Side-chain swaps in a minibinder against an Enterovibrio lipoprotein

The target was the ABC-type transport auxiliary lipoprotein component domain-containing protein from Enterovibrio.

Target sequence: MKKILIFSLAIFSLVGCSSTPTPKTTTYLLPIVDVSKRVYKKGEPILVVQPVKVADYLSNNGLAYRTAKNEVVIAQYNLWGEDVSEQISERLTAELKRTNAAIWPTEPSAALNALDSKTLQVNVVQFDGDYQGNATIAGEWTLMNANGDIVMSKGFEIKEPLATEGYPALVDALSATLNKLAKDIASTMQDN

Starting binder sequence: SDEMMERALKFARILAEPYVDDEELFDEFAEKVLSNLGLTPEQKEEMKKRYKEKFEEVKKEYQ

A model of the two together, with the target as the first chain:
Amino acid sequence: MKKILIFSLAIFSLVGCSSTPTPKTTTYLLPIVDVSKRVYKKGEPILVVQPVKVADYLSNNGLAYRTAKNEVVIAQYNLWGEDVSEQISERLTAELKRTNAAIWPTEPSAALNALDSKTLQVNVVQFDGDYQGNATIAGEWTLMNANGDIVMSKGFEIKEPLATEGYPALVDALSATLNKLAKDIASTMQDN
Amino acid sequence: SDEMMERALKFARILAEPYVDDEELFDEFAEKVLSNLGLTPEQKEEMKKRYKEKFEEVKKEYQ
Repeated sequence: MKKILIFSLAIFSLVGCSSTPTPKTTTYLLPIVDVSKRVYKKGEPILVVQPVKVADYLSNNGLAYRTAKNEVVIAQYNLWGEDVSEQISERLTAELKRTNAAIWPTEPSAALNALDSKTLQVNVVQFDGDYQGNATIAGEWTLMNANGDIVMSKGFEIKEPLATEGYPALVDALSATLNKLAKDIASTMQDN
Repeated sequence: SDEMMERALKFARILAEPYVDDEELFDEFAEKVLSNLGLTPEQKEEMKKRYKEKFEEVKKEYQ
């Protein structure tokens, strides 16, 4: 007796539920600091601010936030308009320049290689929001003399609460952490 | 405390973004996150309602 083959024709209907509109992508920049009134004066000590190093998870385009102590999510639709490392570098340099008349913070350049100047190195291991409603910057900075000797080094962990809601408030709170970091660096350098 | 819950609520819109297409998955995720805040059972139920309200706002923005 031959087995009866029952062909079940499974009609695979594609439901067009995937027509959901793509979410709008929003791109953020840290606020610009106005330093246009600062003029370099001859003899002012120069501080070379090295490009800030950031942890690998901060090399993504998305804003980062924590959903648990050790769990990080990278936003898909809320992005940095510039690399986090570049933005932090530019912002710290500008904020130090705005708030500390005794030094001239600047980016590295070929013209500066011949100068007897101090160097600031900053390593950022955290720059994100969290489910408790805070923004955090954490890491370590190191001040070096012209010979490359360490003059001082300090760890930092700075938190700022979100003042309002959502990603705009996160950007503002992260910006505020950088203001406090610049003040901590400046005050610590002065106290030596 | 009311201060802690208000701070955490400011983050609710950020938490909702990945889940706009999956309300059940959002509810599961919100439960997990709120359990990390050390809330009383009554506070947790209040916050779940408020998180759900924010989720519905975000969902409408993506439609």

All structures and binding effects described here were predicted, and none was measured.

The first mutant carried F11→D in the binder's first helix, where F11 lay against target Y65, G129, D130, Y131, G133 and L162. As far as predicted binding went, the swap was severely detrimental. The binder could not be placed reliably, probably because a small, charged side chain could not replace a ring in this partly aromatic pocket.

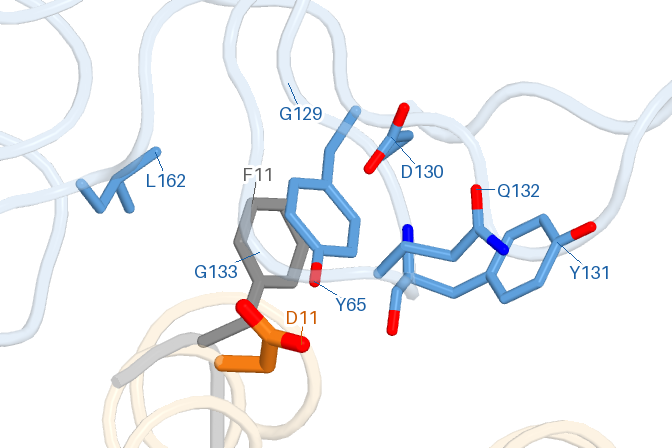
F11→D, with the old side chain gray, the new one orange, and target residues including Y65, Y131 and L162 blue. Here and below, any dashes link polar atoms that lie close in one sampled model; the text follows the consensus of the predictions, so the two can differ.

R7→V and L37→I came together. Binder R7 grazed target Q132, G133, N134 and P161, while L37, in the second helix, touched target Y131 and Q132. This mutant's modelled grip was far looser than the starting design's. V7 rested on Q132, and I37 kept only Y131. Either branched side chain might have fitted poorly.

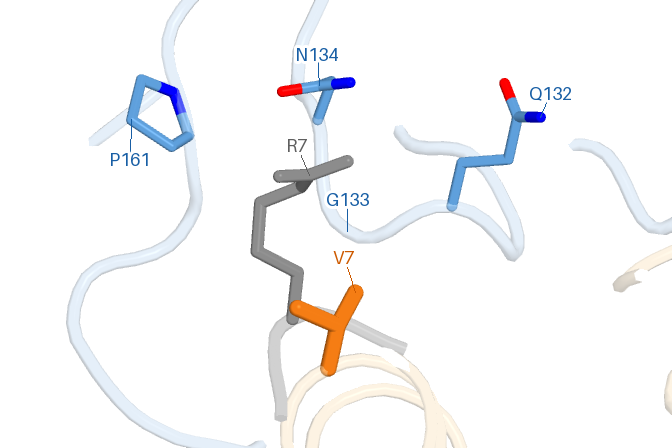
R7→V beside target Q132, G133, N134 and P161.

R7→Q changed the same lightly engaged arginine, alongside N36→I. Binder N36 hydrogen-bonded to the target's T67 backbone and touched its Y131. Introducing both left predicted binding about steady. Q7 bonded to the backbone of target G133 and L162, while I36 lost the T67 bond but reached target A68, so gains and losses may have cancelled.

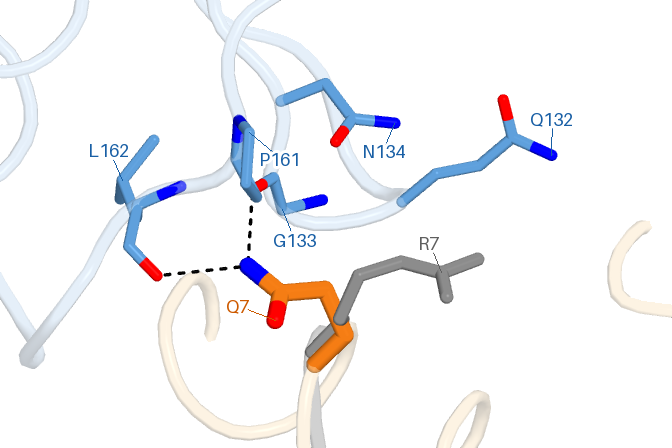
R7→Q near target G133 and L162.

A8→V was paired with D21→E. Binder A8 skimmed target Y131, Q132 and G133, and loop residue D21 just reached target T20. The mutant was a weaker predicted binder than the starting design, still the incumbent. V8 leaned on Q132 and E21 brushed target P21, contacts that did not explain the loss.

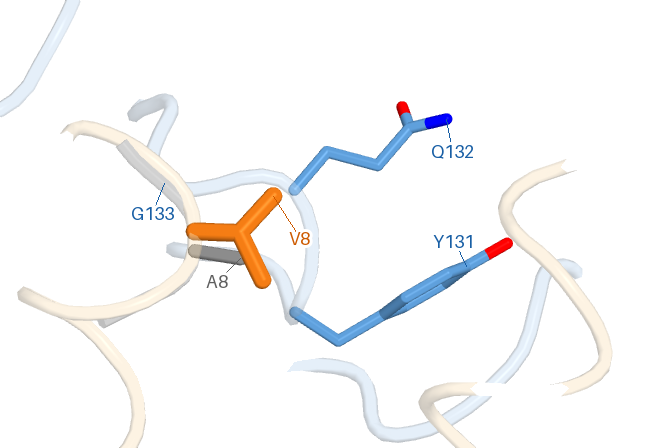
A8→V beside target Y131, Q132 and G133.

F11→Q replaced the ring that lay against target Y65, Y131 and L162. For predicted binding, this was detrimental. Q11 hydrogen-bonded to Y65 but covered less of the pocket, and binder K10 lost its hold on L162. A polar bond apparently could not repay the lost aromatic packing.

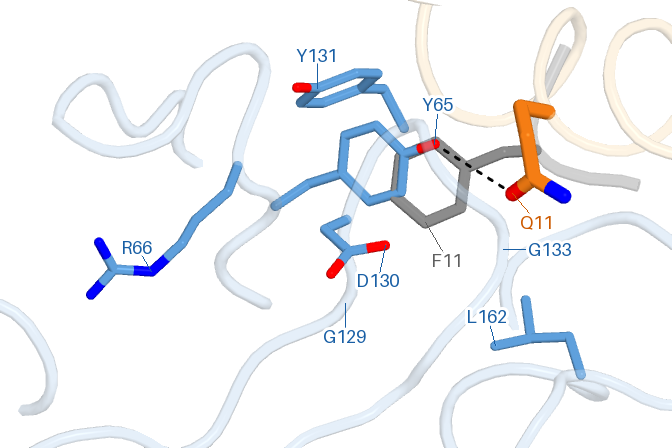
F11→Q among target Y65, Y131, G133 and L162.

R7→S, on its own, shortened the side chain that grazed target Q132 and its neighbours. The computed grip was tighter than before, and this mutant became the incumbent. S7 hydrogen-bonded to the Q132 backbone. A small polar residue probably suited this loop, bonding to it without the cost of ordering a long, flexible chain.

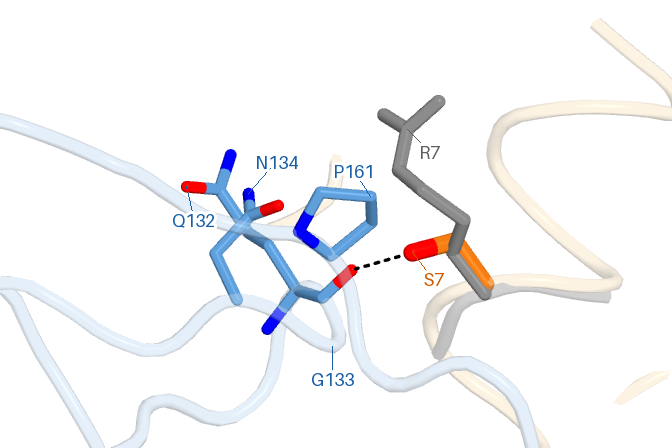
R7→S beside target Q132, G133, N134 and P161.

F11→R and I14→V altered both the ring against target Y65 and Y131 and the isoleucine against target Y65, G166, Y167 and L170. Introducing them gave far looser predicted binding than the incumbent's. No dependable complex emerged, plausibly because two neighbouring hydrophobic contacts were weakened at once.

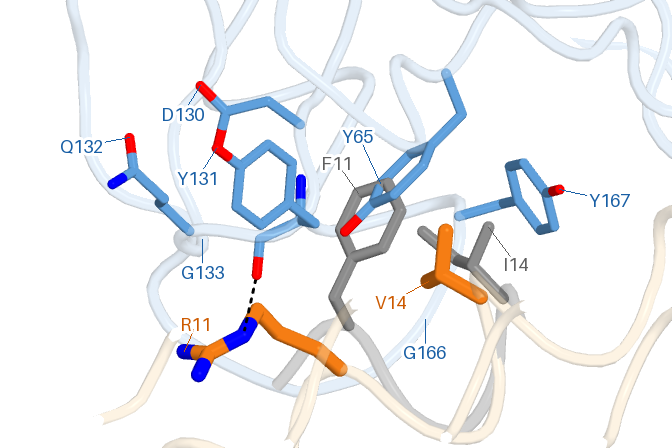
F11→R and I14→V with target Y65, Y131, G166 and Y167.

S7→L and I14→Q replaced the serine bonded to target Q132 and the isoleucine beside target Y167 and L170. The result was predicted to be a much weaker binder than the incumbent, and its position on the target was uncertain. Losing the serine's hydroxyl and putting an amide in a nonpolar site could each have contributed.

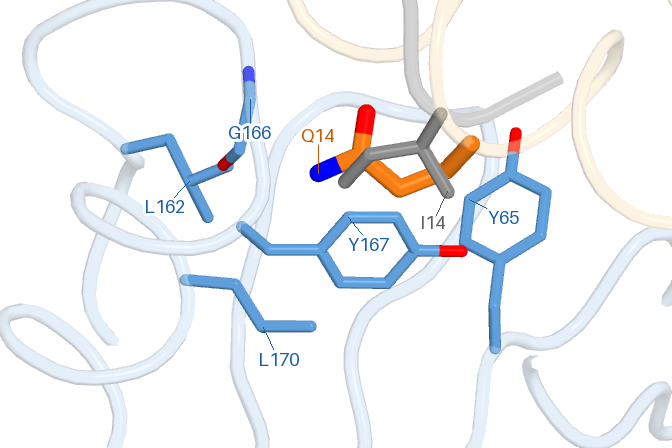
I14→Q among target Y65, G166, Y167 and L170.

P18→W changed a first-helix proline that only brushed target Y65. In terms of modelled binding, it was strongly detrimental. W18 spread over target V73, I74, A75 and Q76, while binder L15 lost contact with Y65. The bulky ring may have found room only by unseating the helix.

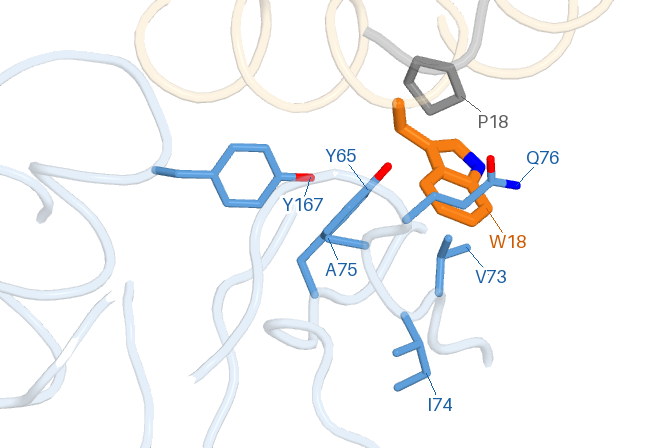
P18→W near target Y65, V73, I74, A75 and Q76.

L37→I was then tried alone, at the leucine touching target Y131 and Q132. The predicted grip was about as tight as before, and the swap was not kept. I37 retained Y131 and gave up Q132. This suggested that the earlier loss with R7→V arose from the valine or the combination.

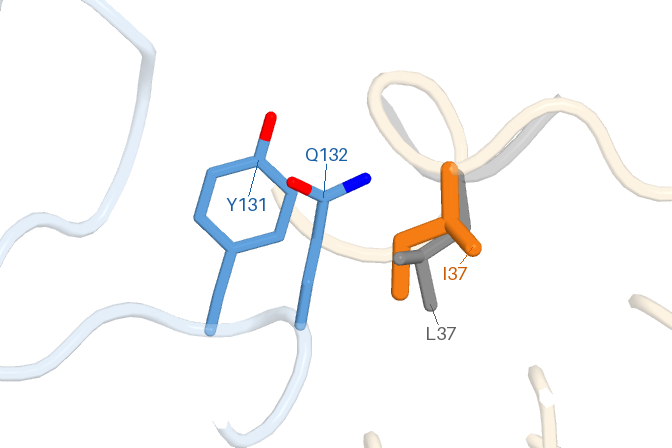
L37→I beside target Y131 and Q132.

R13→H replaced a first-helix arginine resting on target E165. With it came far looser computed binding. H13 touched target G166 instead, and binder L15 left target Y65. New hydrogen bonds from binder I14 and E17 did not compensate, perhaps because the acidic E165 favored a long, positive neighbour.

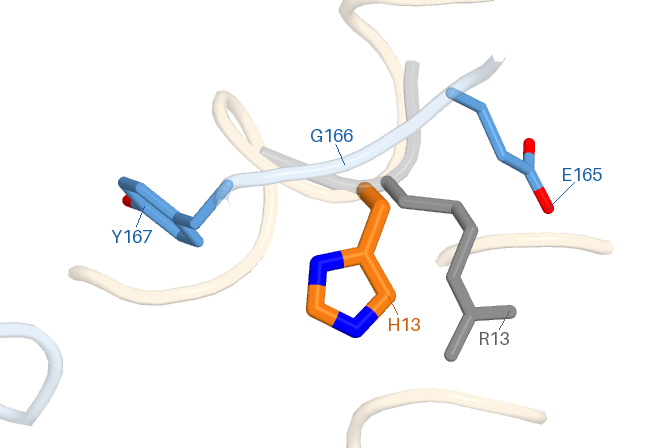
R13→H near target E165, G166 and Y167.

K10→S shortened a lysine that ran along target L162 to E165 and hydrogen-bonded to the backbone of L162 and A163. The mutant was predicted to bind about as well as the incumbent, which stayed. S10 kept only the L162 contact and a backbone-to-backbone bond with target G166, so the lysine's extra reach seemed dispensable.

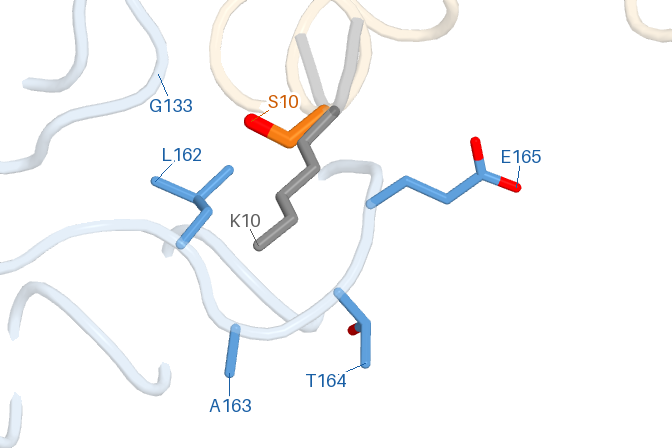
K10→S alongside target L162, A163, T164 and E165.

A8→G and D21→R changed the alanine skimming target Y131 to G133 and the aspartate now resting on target T20. As far as predicted binding went, the pair was detrimental. G8 made only faint contact, R21 added a bond to the target's P21 backbone, and binder K10, F11 and L15 each lost a contact. Glycine may have loosened the helix, though its effect was not isolated.

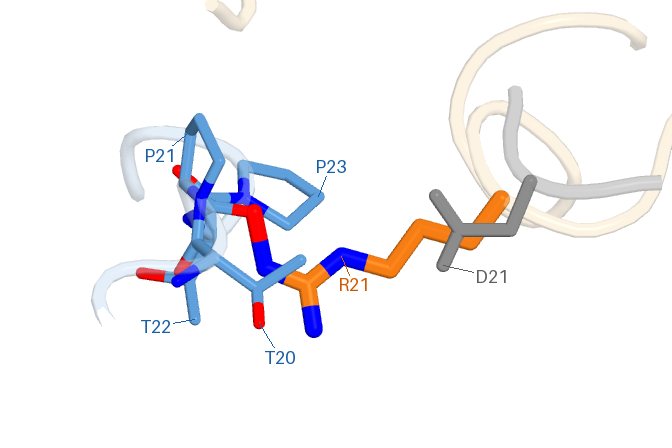
D21→R beside target T20, P21, T22 and P23.

N36→Q came with K59→R. Binder N36 bonded to the target's T67 backbone and touched its Y131, whereas K59, in the third helix, had no lasting contact. The modelled grip was tighter than before, and both swaps joined the incumbent. Q36 kept the asparagine's contacts and added target A68, while R59 found no steady partner. The longer amide was thus the likelier cause, although neither swap was tried alone.

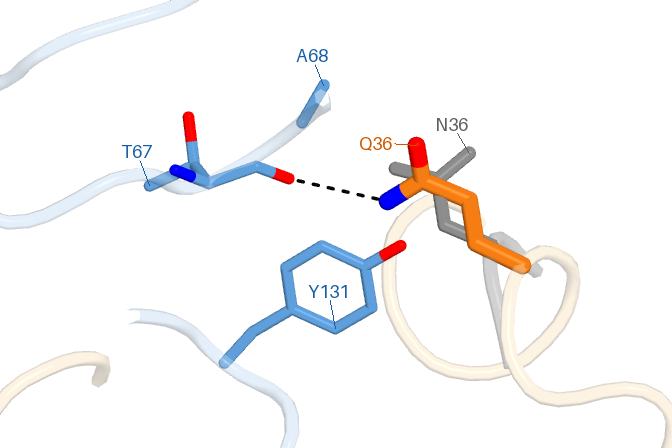
N36→Q beside target T67, A68 and Y131.

P18→D returned to the proline at the edge of target Y65. Introducing it gave tighter predicted binding and a new incumbent. D18 lay against target Y65 and Y167 and hydrogen-bonded to both, while binder V20 and D21 settled on target P23. Unlike tryptophan, a compact carboxylate probably fitted the available space while accepting bonds from the tyrosine hydroxyls.

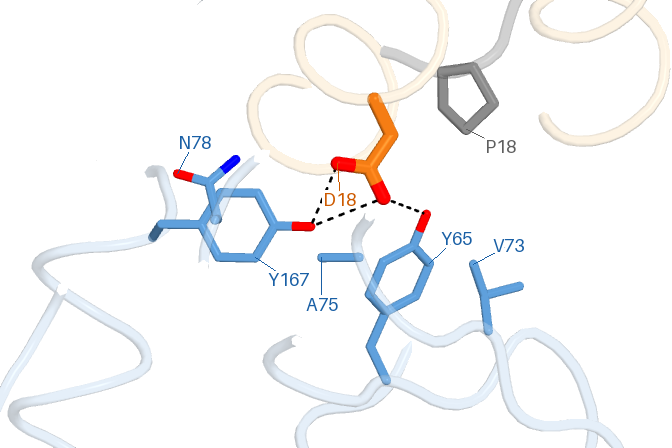
P18→D near target Y65 and Y167.

The best design carried R7→S, P18→D, N36→Q and K59→R. It was predicted to bind far better than the start, with a confidently modelled interface.

Final binder sequence: SDEMMESALKFARILAEDYVDDEELFDEFAEKVLSQLGLTPEQKEEMKKRYKEKFEEVRKEYQ

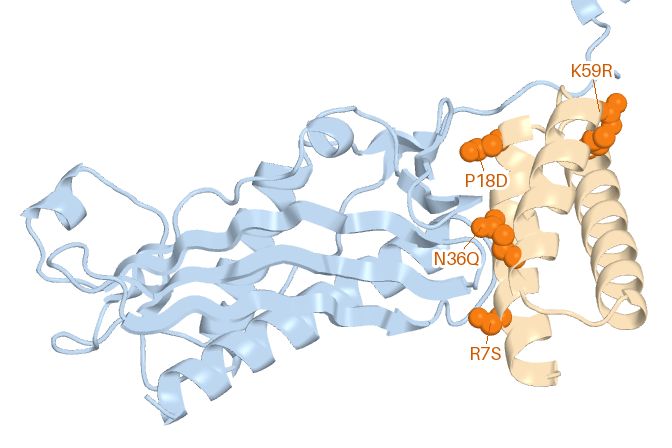
The final complex, with the target pale blue, the binder pale orange and the side chains that differ from the start as orange spheres.

Overall, the predictions favored a hydrophobic centre on the binder's first helix, with an aromatic F11 against target Y65 and Y131. Beside it, I14 met target Y167 and L170, though it was only ever changed in pairs. Around that centre they favored a small polar residue at 7 for the target's Q132 backbone, arginine at 13 beside target E165, and aspartate at 18 for target Y65 and Y167. On the second helix, glutamine at 36 probably helped by spanning target T67, A68 and Y131. Binder positions 10 and 37 tolerated serine and isoleucine, respectively.

The predictions disfavored polar or charged replacements for F11, histidine at 13 and tryptophan at 18. Paired swaps also argued, less certainly, against hydrophobic residues at 7, smaller or polar ones at 14, and changing A8 and D21 together.